Engineer: A tryptophan on one of the target's strands marks this site on ribosomal silencing factor RsfS, from Aminobacteriaceae.

The target sequence is: MSDKKELVNQYMFLLDALADKRGLDITLMDLGEKSTISDTFILVTANSDIHMGTLLNATEEALDKKGVSSIIEGRNSTQWCLIDAGNIVIHIFSRKGREFYHLEKVWGDCPSYSYEYLD

The starting minibinder, 73 residues long, is: SEGLSEEEREEIAEEIRELFDELLEELRGVEDGQEVARMMYNWVMRRAEERGLPRRAINLFRRLVGMFREALQ

The two are predicted to dock like this:
């Protein structure tokens, strides 16, 4: 619990960047040592294909400013785009993609934090 | 990863190919399904190699295949 504030603060630059571009349902998930693929997820929902591209660009720019390397999967997808930045992975979904793939459900026993409720 | 024999690496690769084929079949007819399948394969394999945990990657990939299977019901 004491690490909750530090983790959110560590990635606030990404959460802010996505919120600034009006990303929907922005959620940070702390996977900890239970995941082979990352320590932390950020999930965000886009309301259109163009909006997915906007959120992708905002994510890339924020990572670049921090000097963090990333690899993009599904850049042209209309359902799910993934930015792998090592210890953190940013998932950009369409509304249908967010509901269909249910990443929150796969790691449902991991802590998650909605951006609009972060202080 | 260090410590795995060539035979162990081949067995893991074969099991992962089988799981990838299952994922492709589960996502057949789903919008962007082939791209999602490739995305999951690339992501899981890259992270497993970087962290040296290929057997755990198989278990994670199995969970992801199961997730998609449930979503299609």
């Amino acid at each position: 619990m004491s690490d909750k504030k530090e983790l959110v603060n560590q990635y606030m630059f990404l959460l802010d960047a996505l919120a600034d571009k009006r990303g929907l349902d922005i959620t940070l998930m702390d996977l900890g040592e239970k995941s082979t693929i990352s320590d932390t997820f950020i999930l965000v929902t886009a309301n259109s294909d163009i909006h997915m591209g906007t959120l992708l660009n905002a994510t890339e720019e924020a990572l670049d400013k921090k000097g963090v390397s990333s690899i993009i999967e599904g850049r042209n997808s209309t359902q799910w785009c993934l930015i792998d930045a090592g210890n953190i992975v940013i998932h950009i979904f369409s509304r249908k993609g967010r509901e269909f793939y249910h990443l929150e459900k796969v790691w449902g026993d991991c802590p998650s934090y909605s951006y609009e409720y972060l202080d | 990863s260090e410590g795995l024999s060539e035979e162990e690496r081949e067995e893991i690769a074969e099991e992962i190919r089988e799981l990838f084929d299952e994922l492709l079949e589960e996502l057949r007819g789903v919008e962007d399904g082939q791209e999602v399948a490739r995305m999951m394969y690339n992501w899981v394999m890259r992270r497993a190699e970087e962290r040296g945990l290929p057997r755990r990657a198989i278990n994670l990939f199995r969970r992801l295949v199961g997730m998609f299977r449930e979503a299609l019901q």

How do they meet?

Analyst: The binder's helices 2 and 3 face that tryptophan, target Trp80, along with target Ile37, Phe100, Tyr101 and Trp107. All structures and substitution outcomes here are computed predictions, not measurements. Each variant is compared with the parent sequence, the best design so far, and only improvements carry forward.

Engineer: Is L19A/N59E predicted to bind more strongly or weakly than the parent sequence?

Analyst: Far more weakly. Neither binder Leu19, in helix 1, nor Asn59, in helix 3, has a steady target contact, yet the variant cannot be placed reliably. The contacts don't explain this.

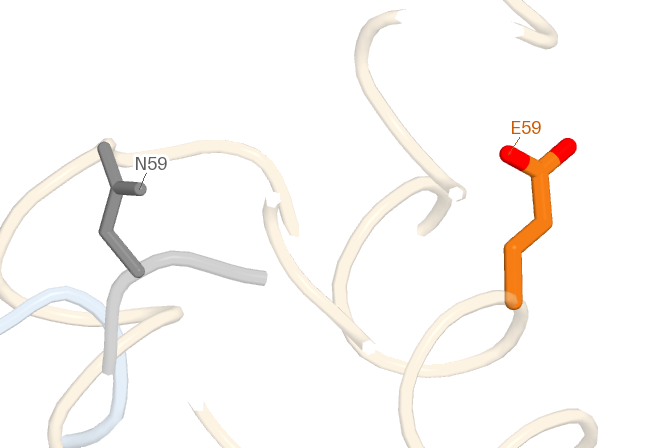
N59E overlaid on the parent's pose, with the old side chain gray and the new orange; target residues, blue elsewhere, are too distant to draw. The close-ups each come from a single predicted structure, whose polar contacts are dashed; the text goes by what most predictions agree on, which may be fewer bonds.

Engineer: What's the expected binding outcome of R47A/L60V?

Analyst: A large reduction. Binder Arg47 and Leu60 both touch target Ile37, the arginine also hydrogen-bonding to the target's Gly86 backbone and the leucine meeting its Trp107. The variant has no dependable placement, and neither substitution can be blamed alone.

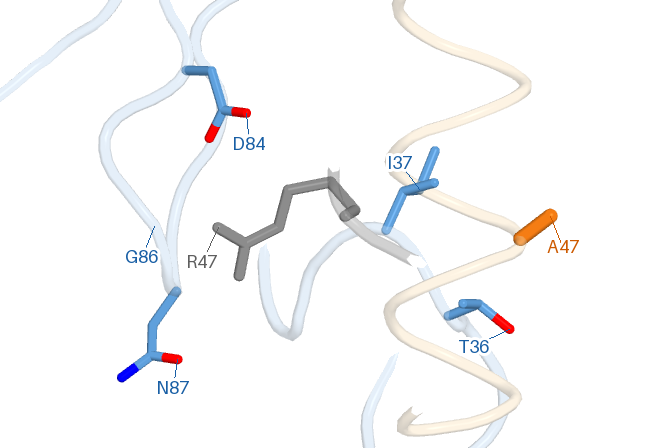
R47A overlaid on the parent's pose, near target Ile37, Asp84 and Gly86.

Engineer: Does R51K/R56Y improve or worsen predicted binding?

Analyst: It worsens it. Binder Arg51 forms a salt bridge with target Asp39, while binder Arg56 grazes target Thr36. Lysine keeps the charge with less reach, but the variant's placement is too uncertain to establish a cause.

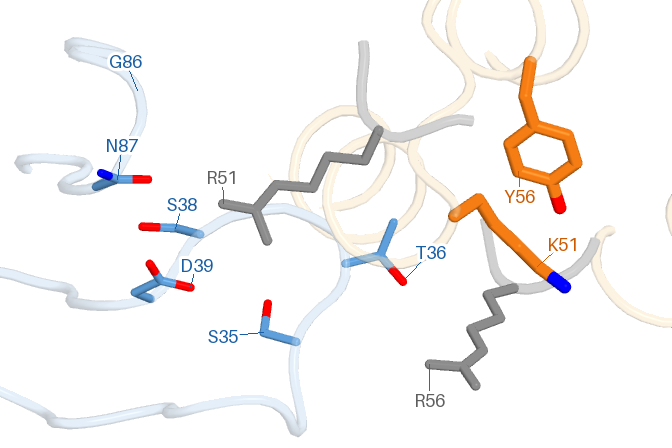
R51K/R56Y overlaid on the parent's pose, near target Thr36 and Asp39.

Engineer: Give me a call on G33M/L60V: keep, cut, or indifferent?

Analyst: Keep; predicted binding improves greatly, and both substitutions join the parent sequence. In helix 2, binder Met33 reaches target Phe100, where glycine had no steady contact. In helix 3, binder Val60 retains target Ile37 and Trp107 and adds Ser35. Covering an aromatic ring with methionine plausibly outweighs hydrogen bonds lost from binder Glu31 and Asp32, though neither substitution is isolated.

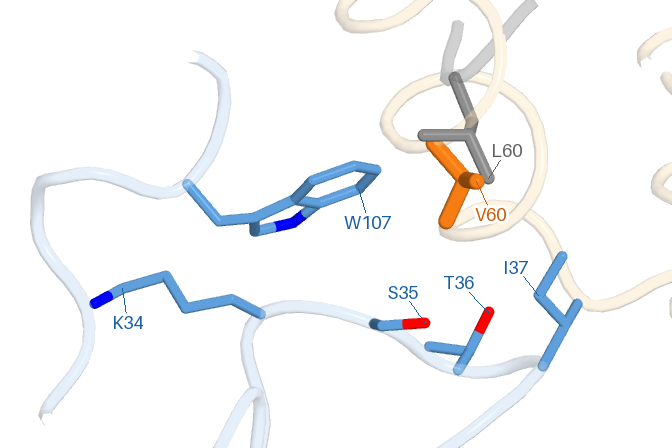
L60V beside target Ser35, Ile37 and Trp107.

Engineer: How would you describe the impact of M39H/A71W on binding?

Analyst: Strongly negative, by prediction. Binder His39 keeps target Gly74 but loses methionine's contact with target Glu73. Binder Trp71 touches target Phe100, as alanine already does, so its bulk finds no new partner.

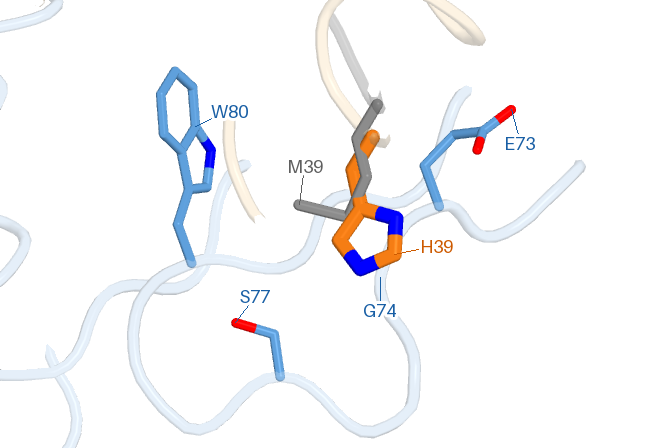
M39H beside target Glu73, Gly74 and Trp80.

Engineer: Where does R47Y/A71M stand relative to the parent sequence?

Analyst: Far behind in predicted binding. Binder Arg47 now pairs with target Asp84, a salt bridge tyrosine cannot make, and methionine might crowd target Phe100. Without a reliable model of this complex, both explanations are tentative.

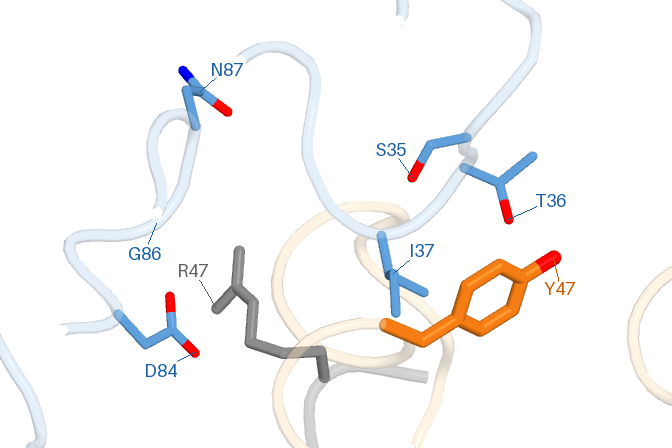
R47Y overlaid on the parent's pose, near target Ile37 and Asp84.

Engineer: Is M40A/R63W a stronger or weaker binder?

Analyst: Much weaker, the prediction says, with no trustworthy placement. Binder Met40 rests against target Trp80, and binder Arg63 bonds to target Asp109 and the Val106 backbone. The substitutions probably sacrifice both packing and charge pairing.

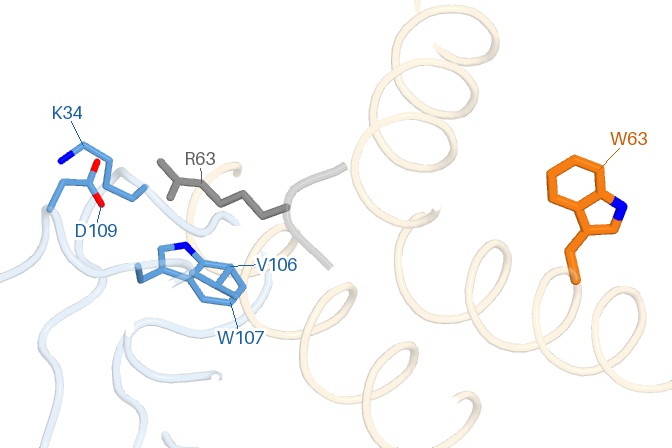
R63W overlaid on the parent's pose, near target Val106, Trp107 and Asp109.

Engineer: What's the binding outcome of V36H?

Analyst: A predicted improvement, so it carries forward. Binder His36, in helix 2, keeps valine's contacts with target Trp80 and Tyr101, adds Gln79 and hydrogen-bonds to Tyr101. A ring that can both pack and bond seems to suit this partly polar, aromatic patch.

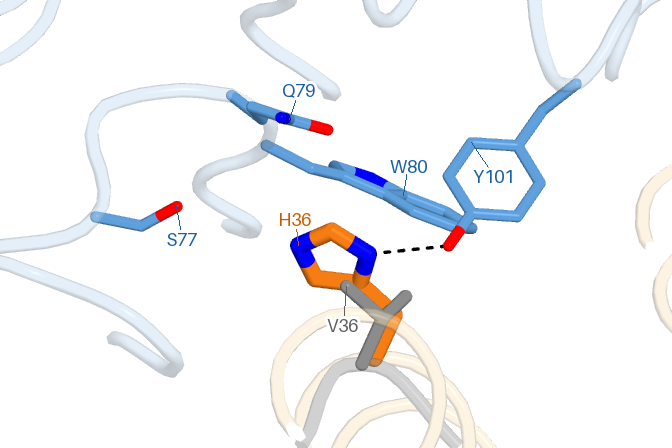
V36H beside target Gln79, Trp80 and Tyr101.

Engineer: Can you tell me whether M67R/F68Q improves or worsens binding?

Analyst: It worsens predicted binding. Binder Met67 and Phe68, in helix 3, both touch target Trp80, and the methionine also reaches target Leu103. Their replacements lose those contacts while gaining hydrogen bonds to target Tyr101 and the Phe100 backbone, apparently a poor trade.

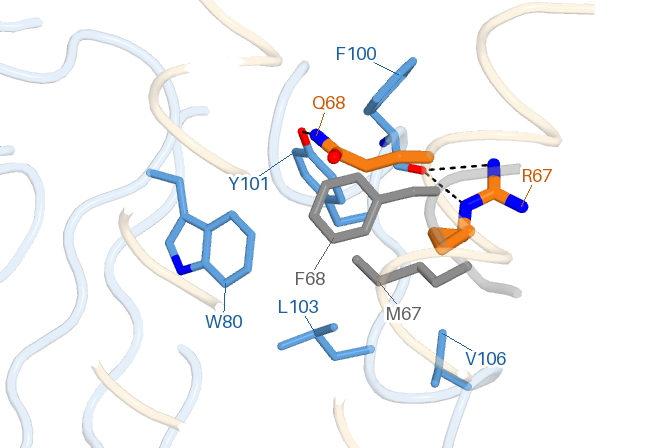
M67R/F68Q beside target Trp80, Phe100, Tyr101 and Leu103.

Engineer: Keep, cut, or indifferent on W43L?

Analyst: Indifferent; predicted binding is flat, so binder Trp43 stays. Leucine retains target Ile37, Asp84 and Val89 while losing Ser38, Phe41 and Leu82. A smaller hydrophobic side chain appears sufficient here.

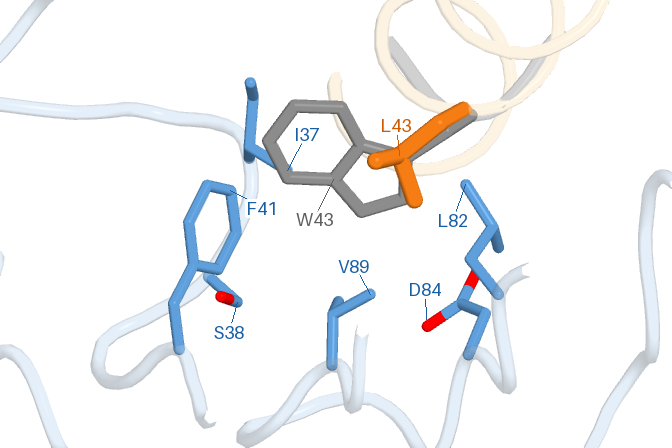
W43L beside target Ile37, Phe41, Leu82 and Val89.

Engineer: What impact does H36V/A71R have?

Analyst: Negative, by prediction. Binder Val36 gives up target Gln79 and the hydrogen bond to Tyr101, undoing an earlier gain. Binder Arg71 bonds to the backbone of target Phe100 and Tyr101 but loses alanine's packing against the latter.

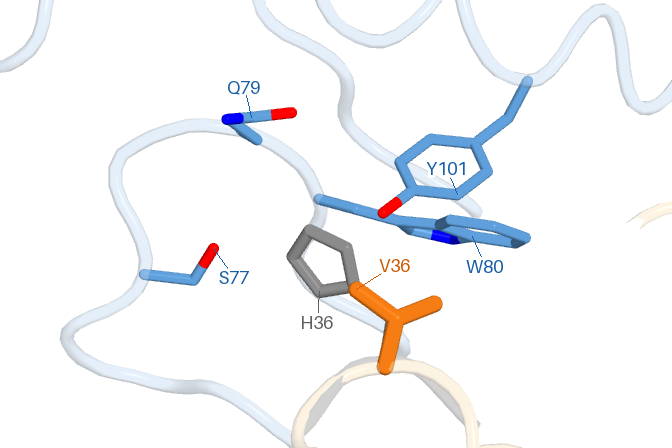
H36V beside target Gln79, Trp80 and Tyr101.

Engineer: Where does M39Y/M67D stand against the parent sequence?

Analyst: Far behind in computed binding. Binder Tyr39 exchanges target Trp80 for Gly74. Binder Asp67 keeps only target Val106, losing Trp80, Tyr101 and Leu103. A short, charged side chain probably suits that hydrophobic surface poorly, though both substitutions may contribute.

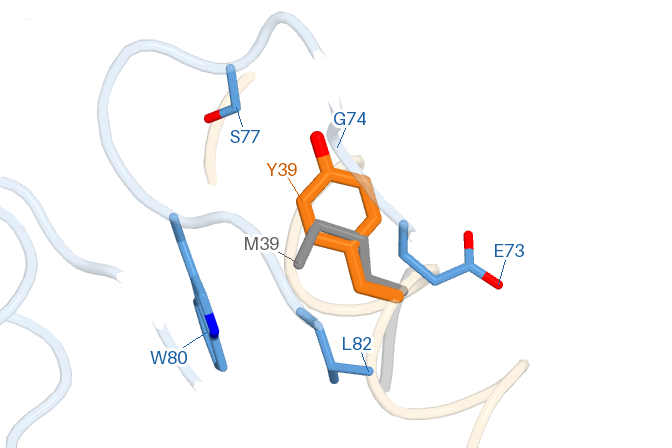
M39Y beside target Glu73, Gly74 and Trp80.

Engineer: Is R47S/R56V expected to be stronger or weaker?

Analyst: Neither, about on par. Binder Ser47 keeps target Ile37 but loses the Asp84 salt bridge, while binder Val56 keeps target Thr36 and adds Ile37. Either the bridge is dispensable or the added packing may offset it.

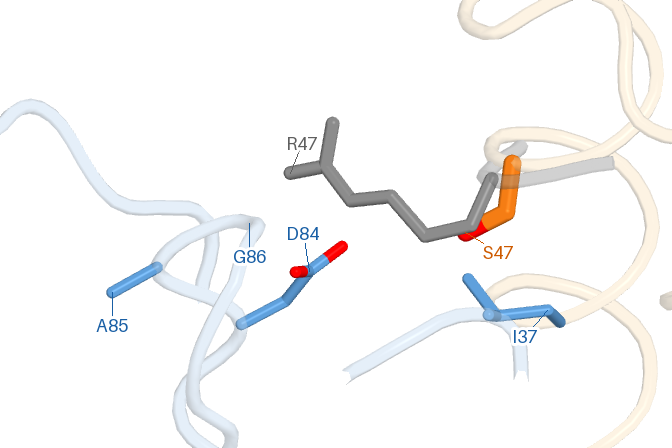
R47S beside target Ile37, Asp84 and Gly86.

Engineer: What's the modelled outcome of R51T/L64V?

Analyst: No meaningful shift. Binder Thr51 loses arginine's hydrogen bonds to target Asn87 and the Thr36 backbone, and binder Val64 only brushes target Trp107, where leucine sits snugly. These contacts seem to contribute little.

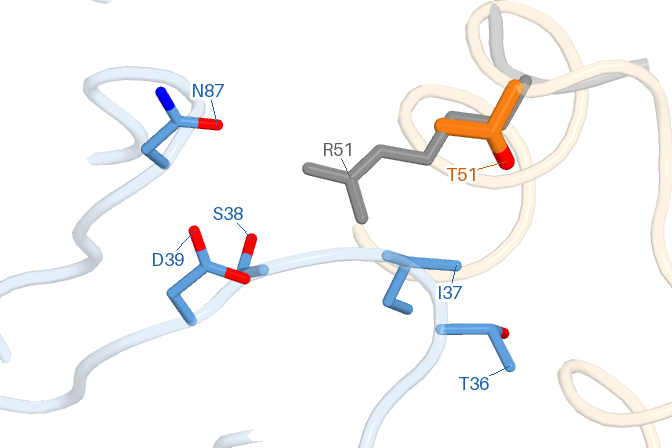
R51T beside target Thr36, Ile37 and Asn87.

Engineer: Does H36V/A71Q improve or worsen binding?

Analyst: It greatly worsens predicted binding. Binder Val36 again loses the hydrogen bond to target Tyr101, while binder Gln71 bonds to the target's Phe100 backbone. Glutamine fares worse than arginine alongside the same reversion, perhaps because it loses target Tyr101 altogether.

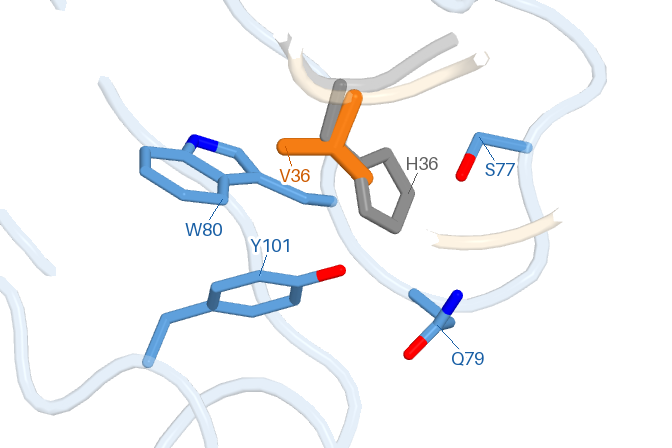
H36V beside target Ser77, Gln79, Trp80 and Tyr101.

Engineer: Your call on R63Q/L64K: keep, cut, or indifferent?

Analyst: Cut; predicted binding falls sharply. Binder Gln63 loses arginine's hold on target Val106, Trp107 and Asp109. Binder Lys64 still touches target Trp107, but brings a charge to a formerly hydrophobic contact. Either could be costly.

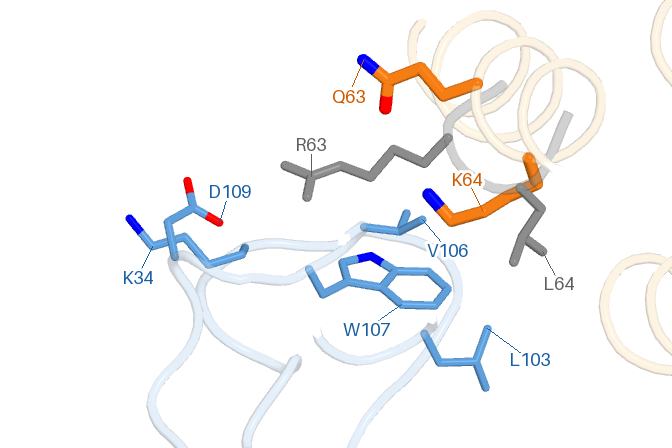
R63Q/L64K beside target Val106, Trp107 and Asp109.

Engineer: How would you describe the impact of M40L/R47A?

Analyst: Positive, by prediction, and both carry forward. Binder Leu40 keeps target Trp80 but loses Leu82, and binder Ala47 keeps only target Ile37. Elsewhere, binder Asp32 gains a hydrogen bond to target Gln79, and binder Leu53 meets target Ile37, suggesting the interface resettles. R47A fared badly with L60V in the starting design, so its effect may depend on the surrounding sequence.

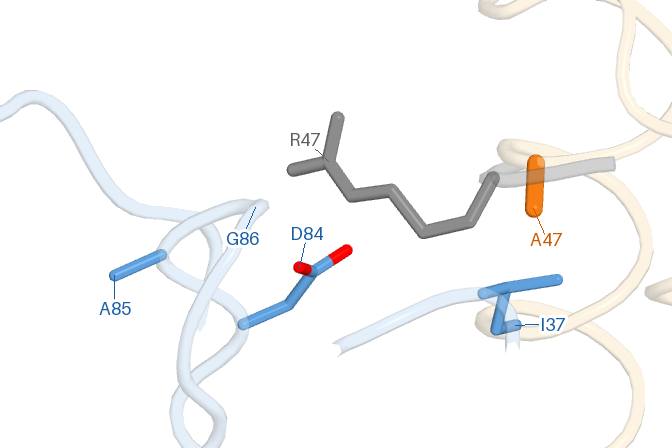
R47A beside target Ile37, Asp84 and Gly86.

Engineer: Which design is best overall?

Analyst: G33M/V36H/M40L/R47A/L60V, with a confidently modelled interface and predicted binding far ahead of the start.

Its sequence is: SEGLSEEEREEIAEEIRELFDELLEELRGVEDMQEHARMLYNWVMRAAEERGLPRRAINVFRRLVGMFREALQ

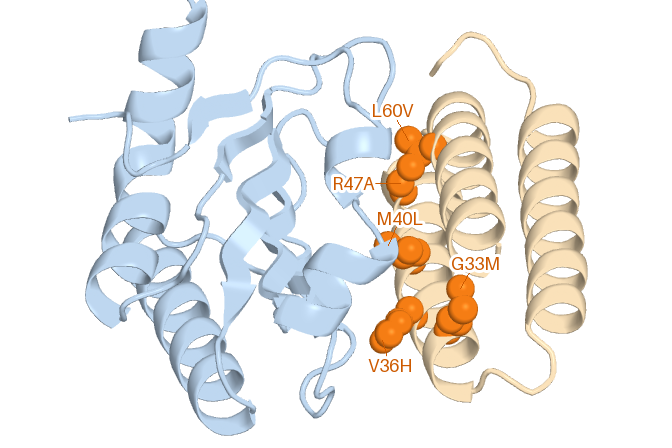
The final complex, with the target pale blue, the binder pale orange and side chains differing from the start as orange spheres.

Engineer: What does this target want from a binder?

Analyst: The predictions favor hydrophobic cover with well-placed polar bonds. The clearest case is histidine at binder position 36, against target Trp80 and Tyr101. Paired substitutions suggest binder Met33 for target Phe100, binder Met39, Leu40, Met67 and Phe68 around target Trp80 and Tyr101, and binder Arg63 for target Asp109 and the Val106 backbone.

Around target Ile37 there is more latitude: binder position 43 accepts tryptophan or leucine, and the best design has alanine at 47 and valine at 60. The predictions disfavor variants with polar or charged replacements at binder positions 67 and 68, without Arg63, or with a larger residue than Ala71, though each of those changes comes paired with another.